Nanobody design against the Youngiibacter PTS lactose transporter subunit IIB

The starting design is a 114-residue nanobody (VHH): QVQLQESGGGLVQAGGSLRLSCAASGSISSGSIMGWYRQAPGKQREFVAISNGVVNIYAGSVKGRFTISRDNAKNTVYLQMNSLEPEDTAVYYCNVETDDGEYWGQGTQVTVSA

Its target is the PTS lactose transporter subunit IIB from Youngiibacter: MIRIVLLCGGGMSTSILMKRMQAEADKRGLEAEISAFGEGHLPKVIPYADVILLGPQIRFSFRRISEECTKCGIPSAMIPHSDYGLMDGKKVLALAERLMEEGKST

The two are predicted to dock like this:
Amino acid sequence: MIRIVLLCGGGMSTSILMKRMQAEADKRGLEAEISAFGEGHLPKVIPYADVILLGPQIRFSFRRISEECTKCGIPSAMIPHSDYGLMDGKKVLALAERLMEEGKST
Amino acid sequence: QVQLQESGGGLVQAGGSLRLSCAASGSISSGSIMGWYRQAPGKQREFVAISNGVVNIYAGSVKGRFTISRDNAKNTVYLQMNSLEPEDTAVYYCNVETDDGEYWGQGTQVTVSA
């Protein structure tokens, strides 16, 4: 079970991307819990998440969020602008998987 | 616009249970974040539980004792509180976070006596 959390600038504007990621995971038989929260929920999601991905709307918060995630051993990254804009669930899911893989090797 | 109506608070002895309800008026998408917060006298409001309809996340102090649930057909979120302790005494607030903004209920008092 991989718990993937998407953070955005507020509201549920990333819900379409989250749904497309879940559909791709289901298609591949990958056990994943994919969810989206506003960045204000960061302290609540850190104890739950295996990987945290940030939408481009909160780019200026990335350094702060990344530092908090690193303290807790949680990999994090910005979602590429093009992948977010196209709502490319397959590519964003692949990003989460790569972060999980890199975290294990370090 | 979303309006929130809380119910189910009250006085209960330690070890007891209560179920809080929060009914939301208006249209709420299944992806909205609904949750419960609480504020004890002299303390800051603290997170208790949130749900995005797929995932439920709890504060460490209530995990295993409290359960958040949703009835999307009724636009209602619940908080089942078991094994209540005097430290759970607080005003409990319902919260809904949508694309349009954040909404709070007026709160319901929960008092746990020794």
């Amino acid at each position: 079970m991989i718990r993937i959390v998407l953070l955005c600038g507020g509201g549920m504007s990333t819900s379409i991307l989250m749904k497309r990621m879940q559909a791709e995971a289901d298609k591949r038989g990958l056990e994943a819990e994919i969810s989206a929260f506003g960045e204000g929920h960061l302290p609540k999601v850190i104890p739950y998440a295996d990987v945290i991905l940030l939408g481009p709307q909160i780019r200026f918060s990335f350094r702060r969020i990344s530092e908090e995630c690193t303290k807790c051993g949680i990999p994090s990254a910005m979602i590429p602008h093009s992948d977010y804009g196209l709502m490319d669930g397959k590519k964003v899911l692949a990003l989460a998987e790569r972060l999980m893989e890199e975290g294990k090797s370090t | 616009q979303v309006q929130l109506q809380e119910s189910g608070g009250g006085l209960v002895q330690a070890g007891g249970s209560l179920r809080l309800s929060c009914a939301a008026s208006g249209s709420i998408s299944s992806g909205s974040i609904m949750g419960w917060y609480r504020q004890a006298p002299g303390k800051q409001r603290e997170f208790v539980a949130i749900s995005n309809g797929v995932v439920n996340i709890y504060a460490g102090s209530v995990k295993g004792r409290f359960t958040i649930s949703r009835d999307n057909a009724k636009n209602t979120v619940y908080l089942q509180m078991n094994s209540l302790e005097p430290e759970d005494t607080a005003v409990y607030y319902c919260n809904v976070e949508t694309d349009d903004g954040e909404y709070w209920g007026q709160g319901t008092q929960v008092t746990v006596s020794a």

Every structure and binding effect here is computed, and none is measured. Numbering runs sequentially along each chain and follows no antibody scheme. All mutations are in the binder.

The nanobody sits against a target strand and a neighbouring helix. Target Phe37, on the strand, is surrounded by binder Ile33 from CDR1 and Ile50, Asn52 and Ile57 from CDR2. Along the helix, Ile50 also meets target His41 and Lys44, while Ile57 meets target Lys44, Val45 and Tyr48. Binder Val55 rests against target Glu33, Ser35 and Tyr48. Framework Tyr37 and Phe47 of the binder lie against target Lys44, and Glu97 in CDR3 touches and hydrogen-bonds to target His41. This design is the first lead.

Round 1. Mutation p.Asn52Tyr versus the current lead: predicted worse. Asn52 lies against target Phe37, whereas the tyrosine variant has no reliably modelled pose. A large ring may fit poorly beside the strand, but there are no new contacts to confirm this. Asn52 stays.

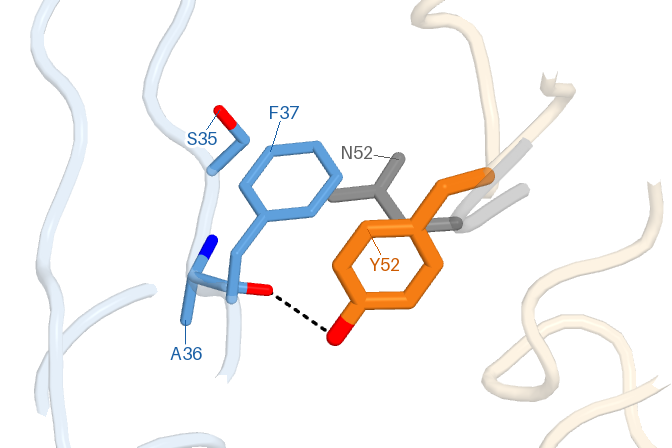
Mutation p.Asn52Tyr, with the old side chain in gray, the new one in orange, and target Ser35, Ala36 and Phe37 in blue. Only one of the repeated predictions is pictured each time, with dashes for its possible hydrogen bonds; the discussion ignores those that don't recur across predictions.

Round 2. Note: p.Ser32Lys with p.Ile57Thr is expected to weaken the complex greatly. Ser32 in CDR1 has no lasting contact, while Ile57 sits among target Phe37, Lys44, Val45 and Tyr48. The variant cannot be placed with confidence. A small polar threonine plausibly suits that largely nonpolar patch poorly, though the lysine may share the blame. Both are dropped.

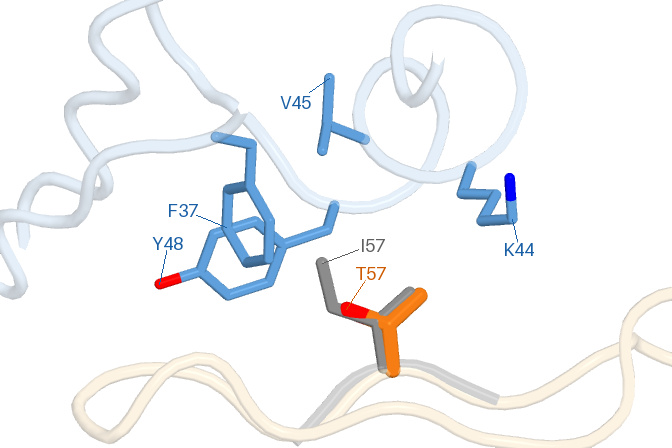
Mutation p.Ile57Thr, with the variant laid onto the earlier design's pose, beside target Phe37, Lys44, Val45 and Tyr48.

Round 3. The p.Ile57Val variant is assessed; predicted verdict detrimental. Valine keeps the branched, nonpolar character of isoleucine with one carbon fewer, yet the pose becomes uncertain. This suggests that the patch between target Phe37 and Tyr48 needs the fuller side chain. Ile57 stays.

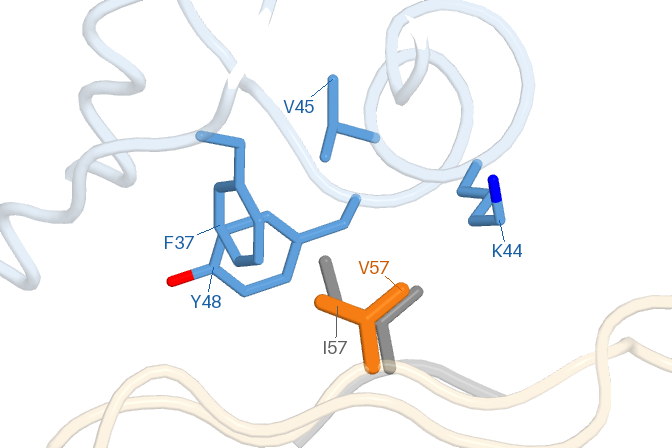
Mutation p.Ile57Val with target Phe37, Lys44, Val45 and Tyr48.

Round 4. Mutation p.Thr98Ser versus the current lead: predicted roughly equivalent. Neither side chain at this CDR3 position holds a contact with the target, so the lost methyl group probably matters little. The starting design remains the current lead.

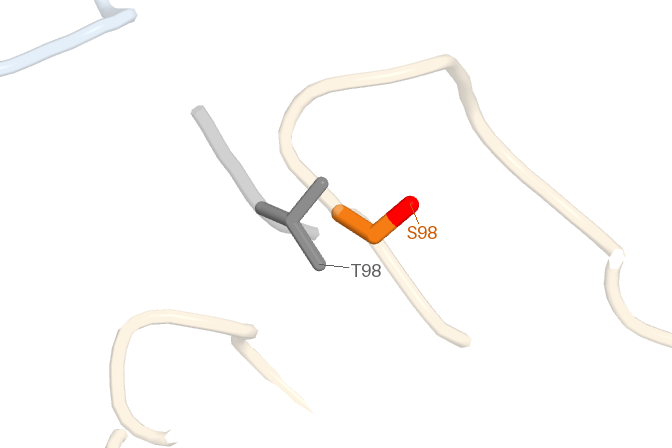
Mutation p.Thr98Ser, with no target residue near enough to draw.

Round 5. Note: p.Asn52Gln is expected to strengthen the complex greatly. Gln52 keeps the contact with target Phe37 and adds a hydrogen bond to the backbone of target Ala36. The extra methylene seems to bring the amide comfortably within reach of the strand. The gain comes although binder Ile50, Val55 and Ile57 lose touch with target His41, Glu33 and Lys44, respectively. This variant becomes the current lead.

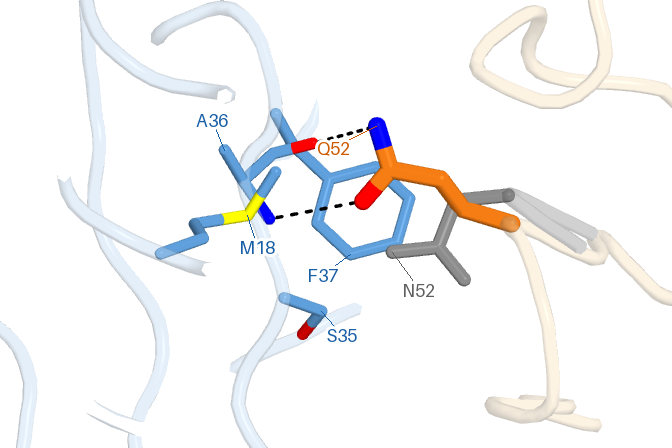
Mutation p.Asn52Gln with target Met18, Ser35, Ala36 and Phe37.

Round 6. The variant with p.Gly31Ser and p.Val54Arg is assessed; predicted verdict beneficial. Neither original residue holds a contact. Ser31 in CDR1 now grazes target Ser15 and Met18. Arg54 in CDR2 forms a salt bridge with target Asp26, lies against target Gln22, and hydrogen-bonds to both Gln22 and the backbone of target Ala32. A long, positive side chain suits this polar, acidic spot, but the two mutations are not tested separately. Both are carried forward.

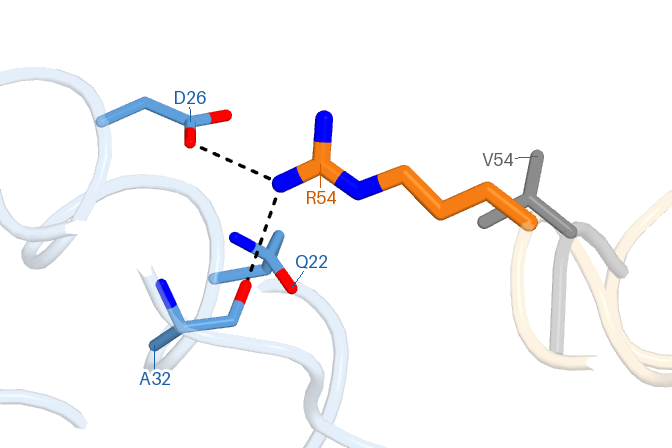
Mutation p.Val54Arg with target Gln22, Asp26 and Ala32.

Round 7. Mutation p.Ile57Met versus the current lead: predicted worse. Here Ile57 touches target Phe37 and Tyr48. Methionine keeps both and also meets target Val45, while binder Arg54 loses its hydrogen bond to target Ala32. Taken with the valine result, this suggests that the site favors both the size of isoleucine and its stiffer, branched shape. Ile57 stays.

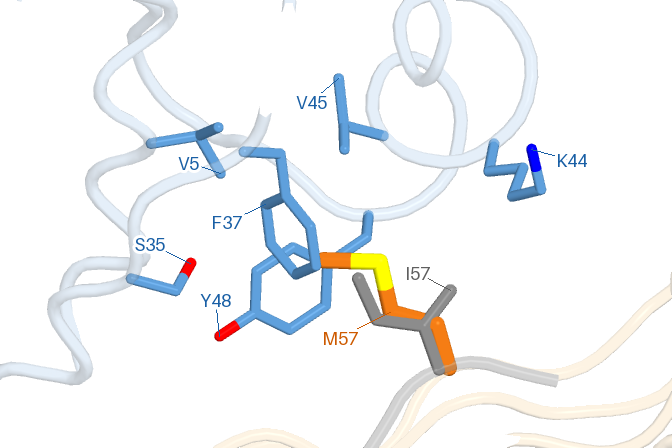
Mutation p.Ile57Met with target Val5, Ser35, Phe37, Lys44, Val45 and Tyr48.

Round 8. Note: p.Glu97Thr is expected to weaken the complex sharply. Glu97 hydrogen-bonds to target His41, and the shorter, neutral threonine finds no steady partner. Binder Ile33 picks up a contact with His41, and Arg54 loses its bond to target Ala32. Nonpolar contact with the histidine appears a poor substitute for the carboxylate. Glu97 stays.

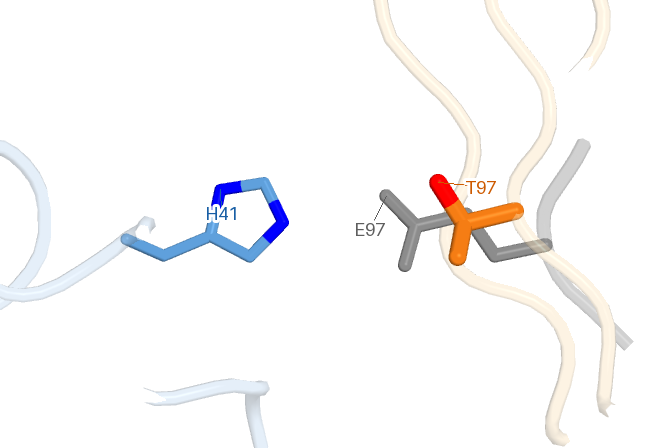
Mutation p.Glu97Thr with target His41.

Round 9. The p.Ile33Tyr variant is assessed; predicted verdict strongly detrimental. Like isoleucine, tyrosine rests on target Phe37, and it adds a hydrogen bond to the backbone of target Ala36, while binder Arg54 loses its bond to target Ala32. These contacts do not explain so large a drop. One possibility is crowding near binder Gln52, which bonds to the same alanine. Ile33 stays.

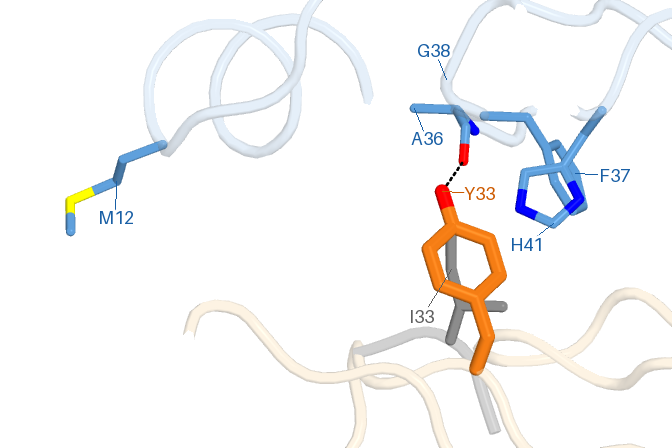
Mutation p.Ile33Tyr with target Met12, Ala36, Phe37, Gly38 and His41.

Round 10. Mutation p.Ile33Met versus the current lead: predicted far worse. Methionine retains the contact with target Phe37 and extends to target His41, so the contacts alone offer no explanation. With tyrosine also disfavored, a compact, branched side chain seems to fit best here. The current lead is unchanged.

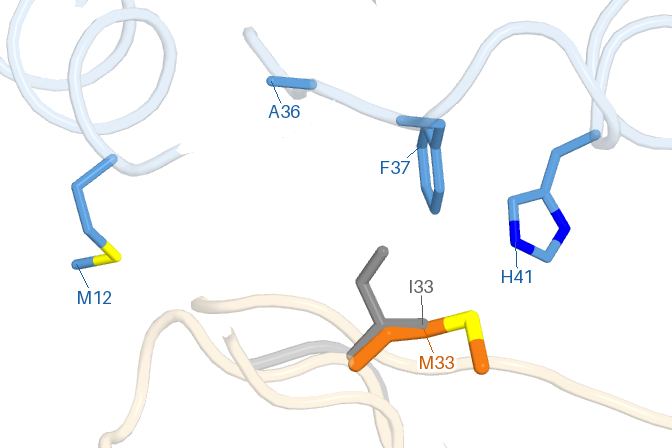
Mutation p.Ile33Met with target Met12, Ala36, Phe37 and His41.

Round 11. Note: p.Ser31Thr with p.Val55Leu is expected to weaken the complex greatly. Where Ser31 only brushes target Ser15 and Met18, threonine settles against Met18. Leu55 trades the valine's contacts with target Ser35 and Tyr48 for Phe37, and binder Arg54 loses its hydrogen bonds to target Gln22 and Ala32. Added bulk may displace the loops, but neither mutation can be singled out. Both are dropped.

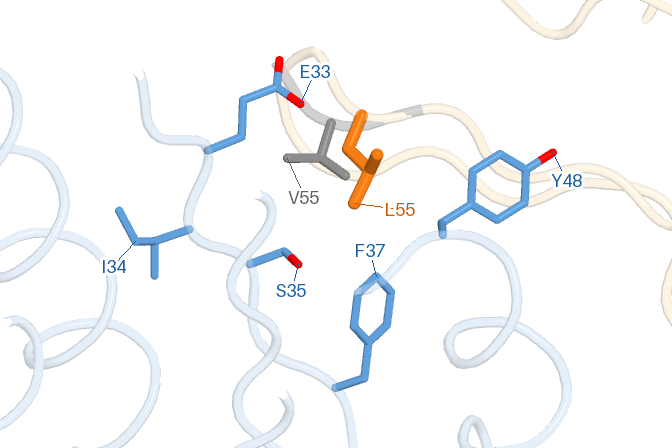
Mutation p.Val55Leu with target Glu33, Ile34, Ser35, Phe37 and Tyr48.

Round 12. The p.Val55Ala variant is assessed; predicted verdict beneficial. Alanine keeps the contact with target Tyr48 and exchanges target Ser35 for Phe37. Binder Arg54 gains contact with target Glu33 while losing its hydrogen bonds to target Gln22 and Ala32, so those bonds look dispensable and are a weak explanation for earlier setbacks. A smaller residue may let CDR2 seat more comfortably on the strand. Ala55 joins the current lead.

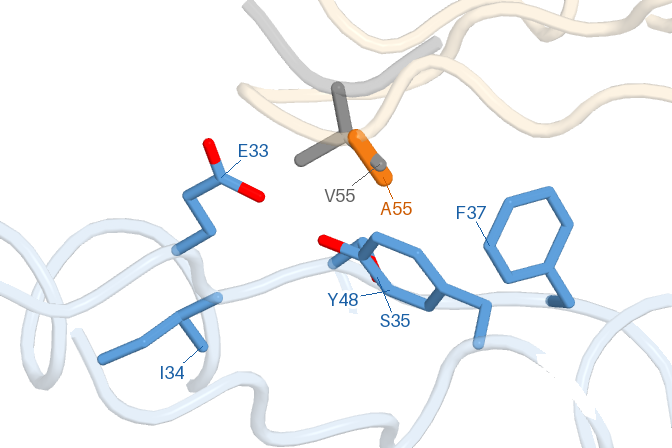
Mutation p.Val55Ala with target Glu33, Ile34, Ser35, Phe37 and Tyr48.

Round 13. Mutation p.Ile57Ala versus the current lead: predicted far worse. In this lead Ile57 spans target Phe37, Val45 and Tyr48, and with alanine no dependable pose emerges. A lone methyl group probably leaves the patch unfilled, consistent with the milder loss for valine. Ile57 stays.

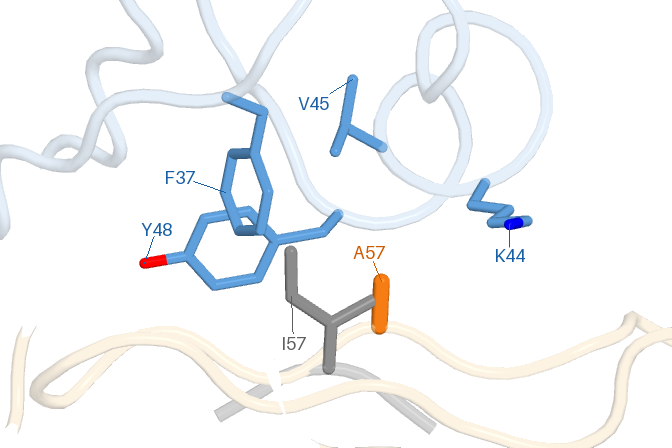
Mutation p.Ile57Ala with target Phe37, Lys44, Val45 and Tyr48.

Round 14. Note: p.Gln52Phe is expected to weaken the complex severely. Gln52 touches target Phe37 and bonds to the backbone of target Ala36, whereas the variant's placement is uncertain. The phenyl ring cannot make that hydrogen bond and, like tyrosine earlier, may be too bulky. Gln52 stays.

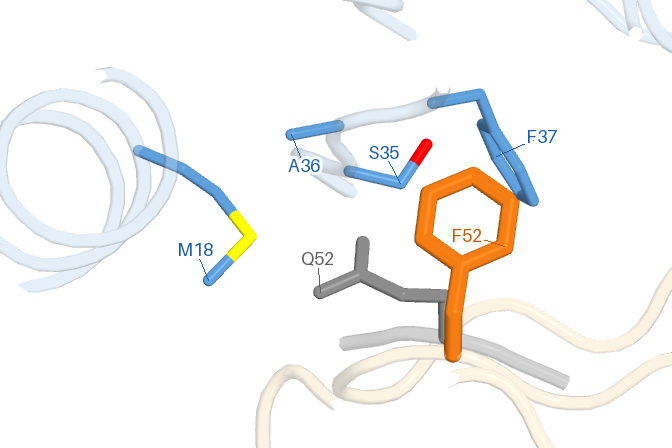
Mutation p.Gln52Phe, with the variant laid onto the earlier design's pose, beside target Met18, Ser35, Ala36 and Phe37.

Round 15. The p.Gln52Asn reversion is assessed; predicted verdict strongly detrimental. In this background asparagine keeps both the bond to target Ala36 and the contact with Phe37. However, binder Arg54 loses target Gln22, Glu33 and the Asp26 salt bridge, while binder Ile50 and Ile57 regain target His41 and Lys44. The shorter amide may reach the strand only by shifting the binder at the arginine's expense. Gln52 stays.

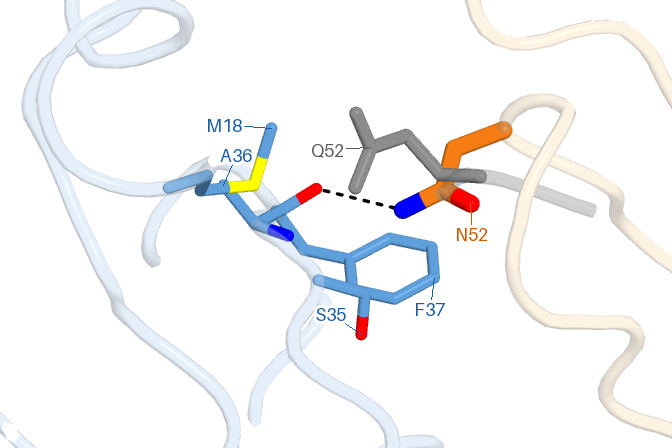
Mutation p.Gln52Asn with target Met18, Ser35, Ala36 and Phe37.

Round 16. Mutations p.Gln52Gly and p.Arg54Thr versus the current lead: predicted far worse. Gly52 only skims target Ile34 through Phe37, without the bond to Ala36. Thr54 hydrogen-bonds to the backbone of target Ile34 but gives up target Gln22, Glu33 and the Asp26 salt bridge. Binder Ile57 regains target Lys44. Lost reach at either position could account for the drop, and neither mutation is kept.

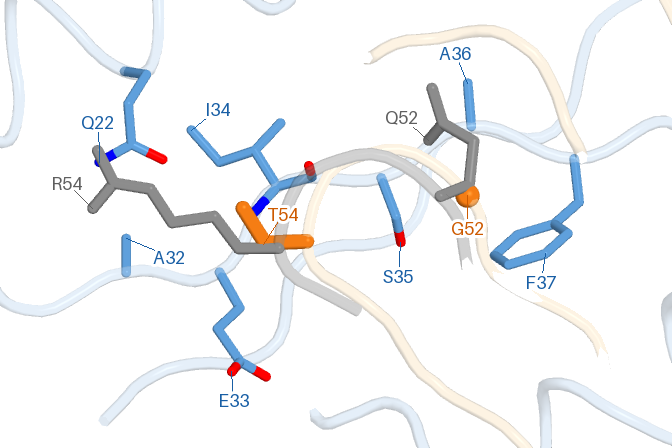
Mutations p.Arg54Thr and p.Gln52Gly with target Gln22 and Ala32 through Phe37.

The best design overall is the lead from round 12, carrying p.Gly31Ser, p.Asn52Gln, p.Val54Arg and p.Val55Ala. It is predicted to bind far better than the starting design, and its interface is modelled with confidence.

Final sequence: QVQLQESGGGLVQAGGSLRLSCAASGSISSSSIMGWYRQAPGKQREFVAISQGRANIYAGSVKGRFTISRDNAKNTVYLQMNSLEPEDTAVYYCNVETDDGEYWGQGTQVTVSA

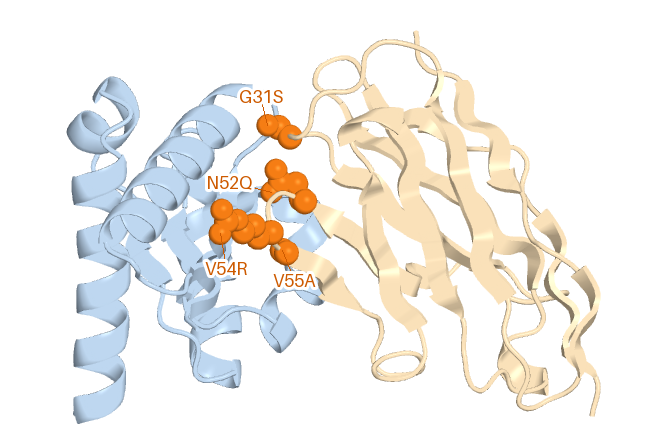
The whole final complex, with the target in pale blue, the binder in pale orange and the side chains that differ from the start as orange spheres.

The predictions favor a binder that surrounds target Phe37 with closely fitted nonpolar side chains. Isoleucine is preferred over everything tried at binder positions 33 and 57, the latter also covering target Val45 and Tyr48, and a small alanine is preferred at 55. Binder Ile50 adjoins the same phenylalanine, and framework Tyr37 and Phe47 rest on target Lys44, though these positions are never varied.

Around that core, the predictions favor polar side chains with enough reach: glutamine at binder position 52 for the backbone of target Ala36, and glutamate at 97 for target His41. Arginine at 54, bridging to target Asp26, is favored as a pair with serine at 31, which hydrogen-bonds to target Lys19 in the final model. The changes to avoid in the binder, by these predictions, are aromatic or shorter residues at 52, tyrosine or methionine at 33, smaller or more flexible residues at 57, and threonine at 97. An added contact is not enough when the side chain's length or shape suits the site less well.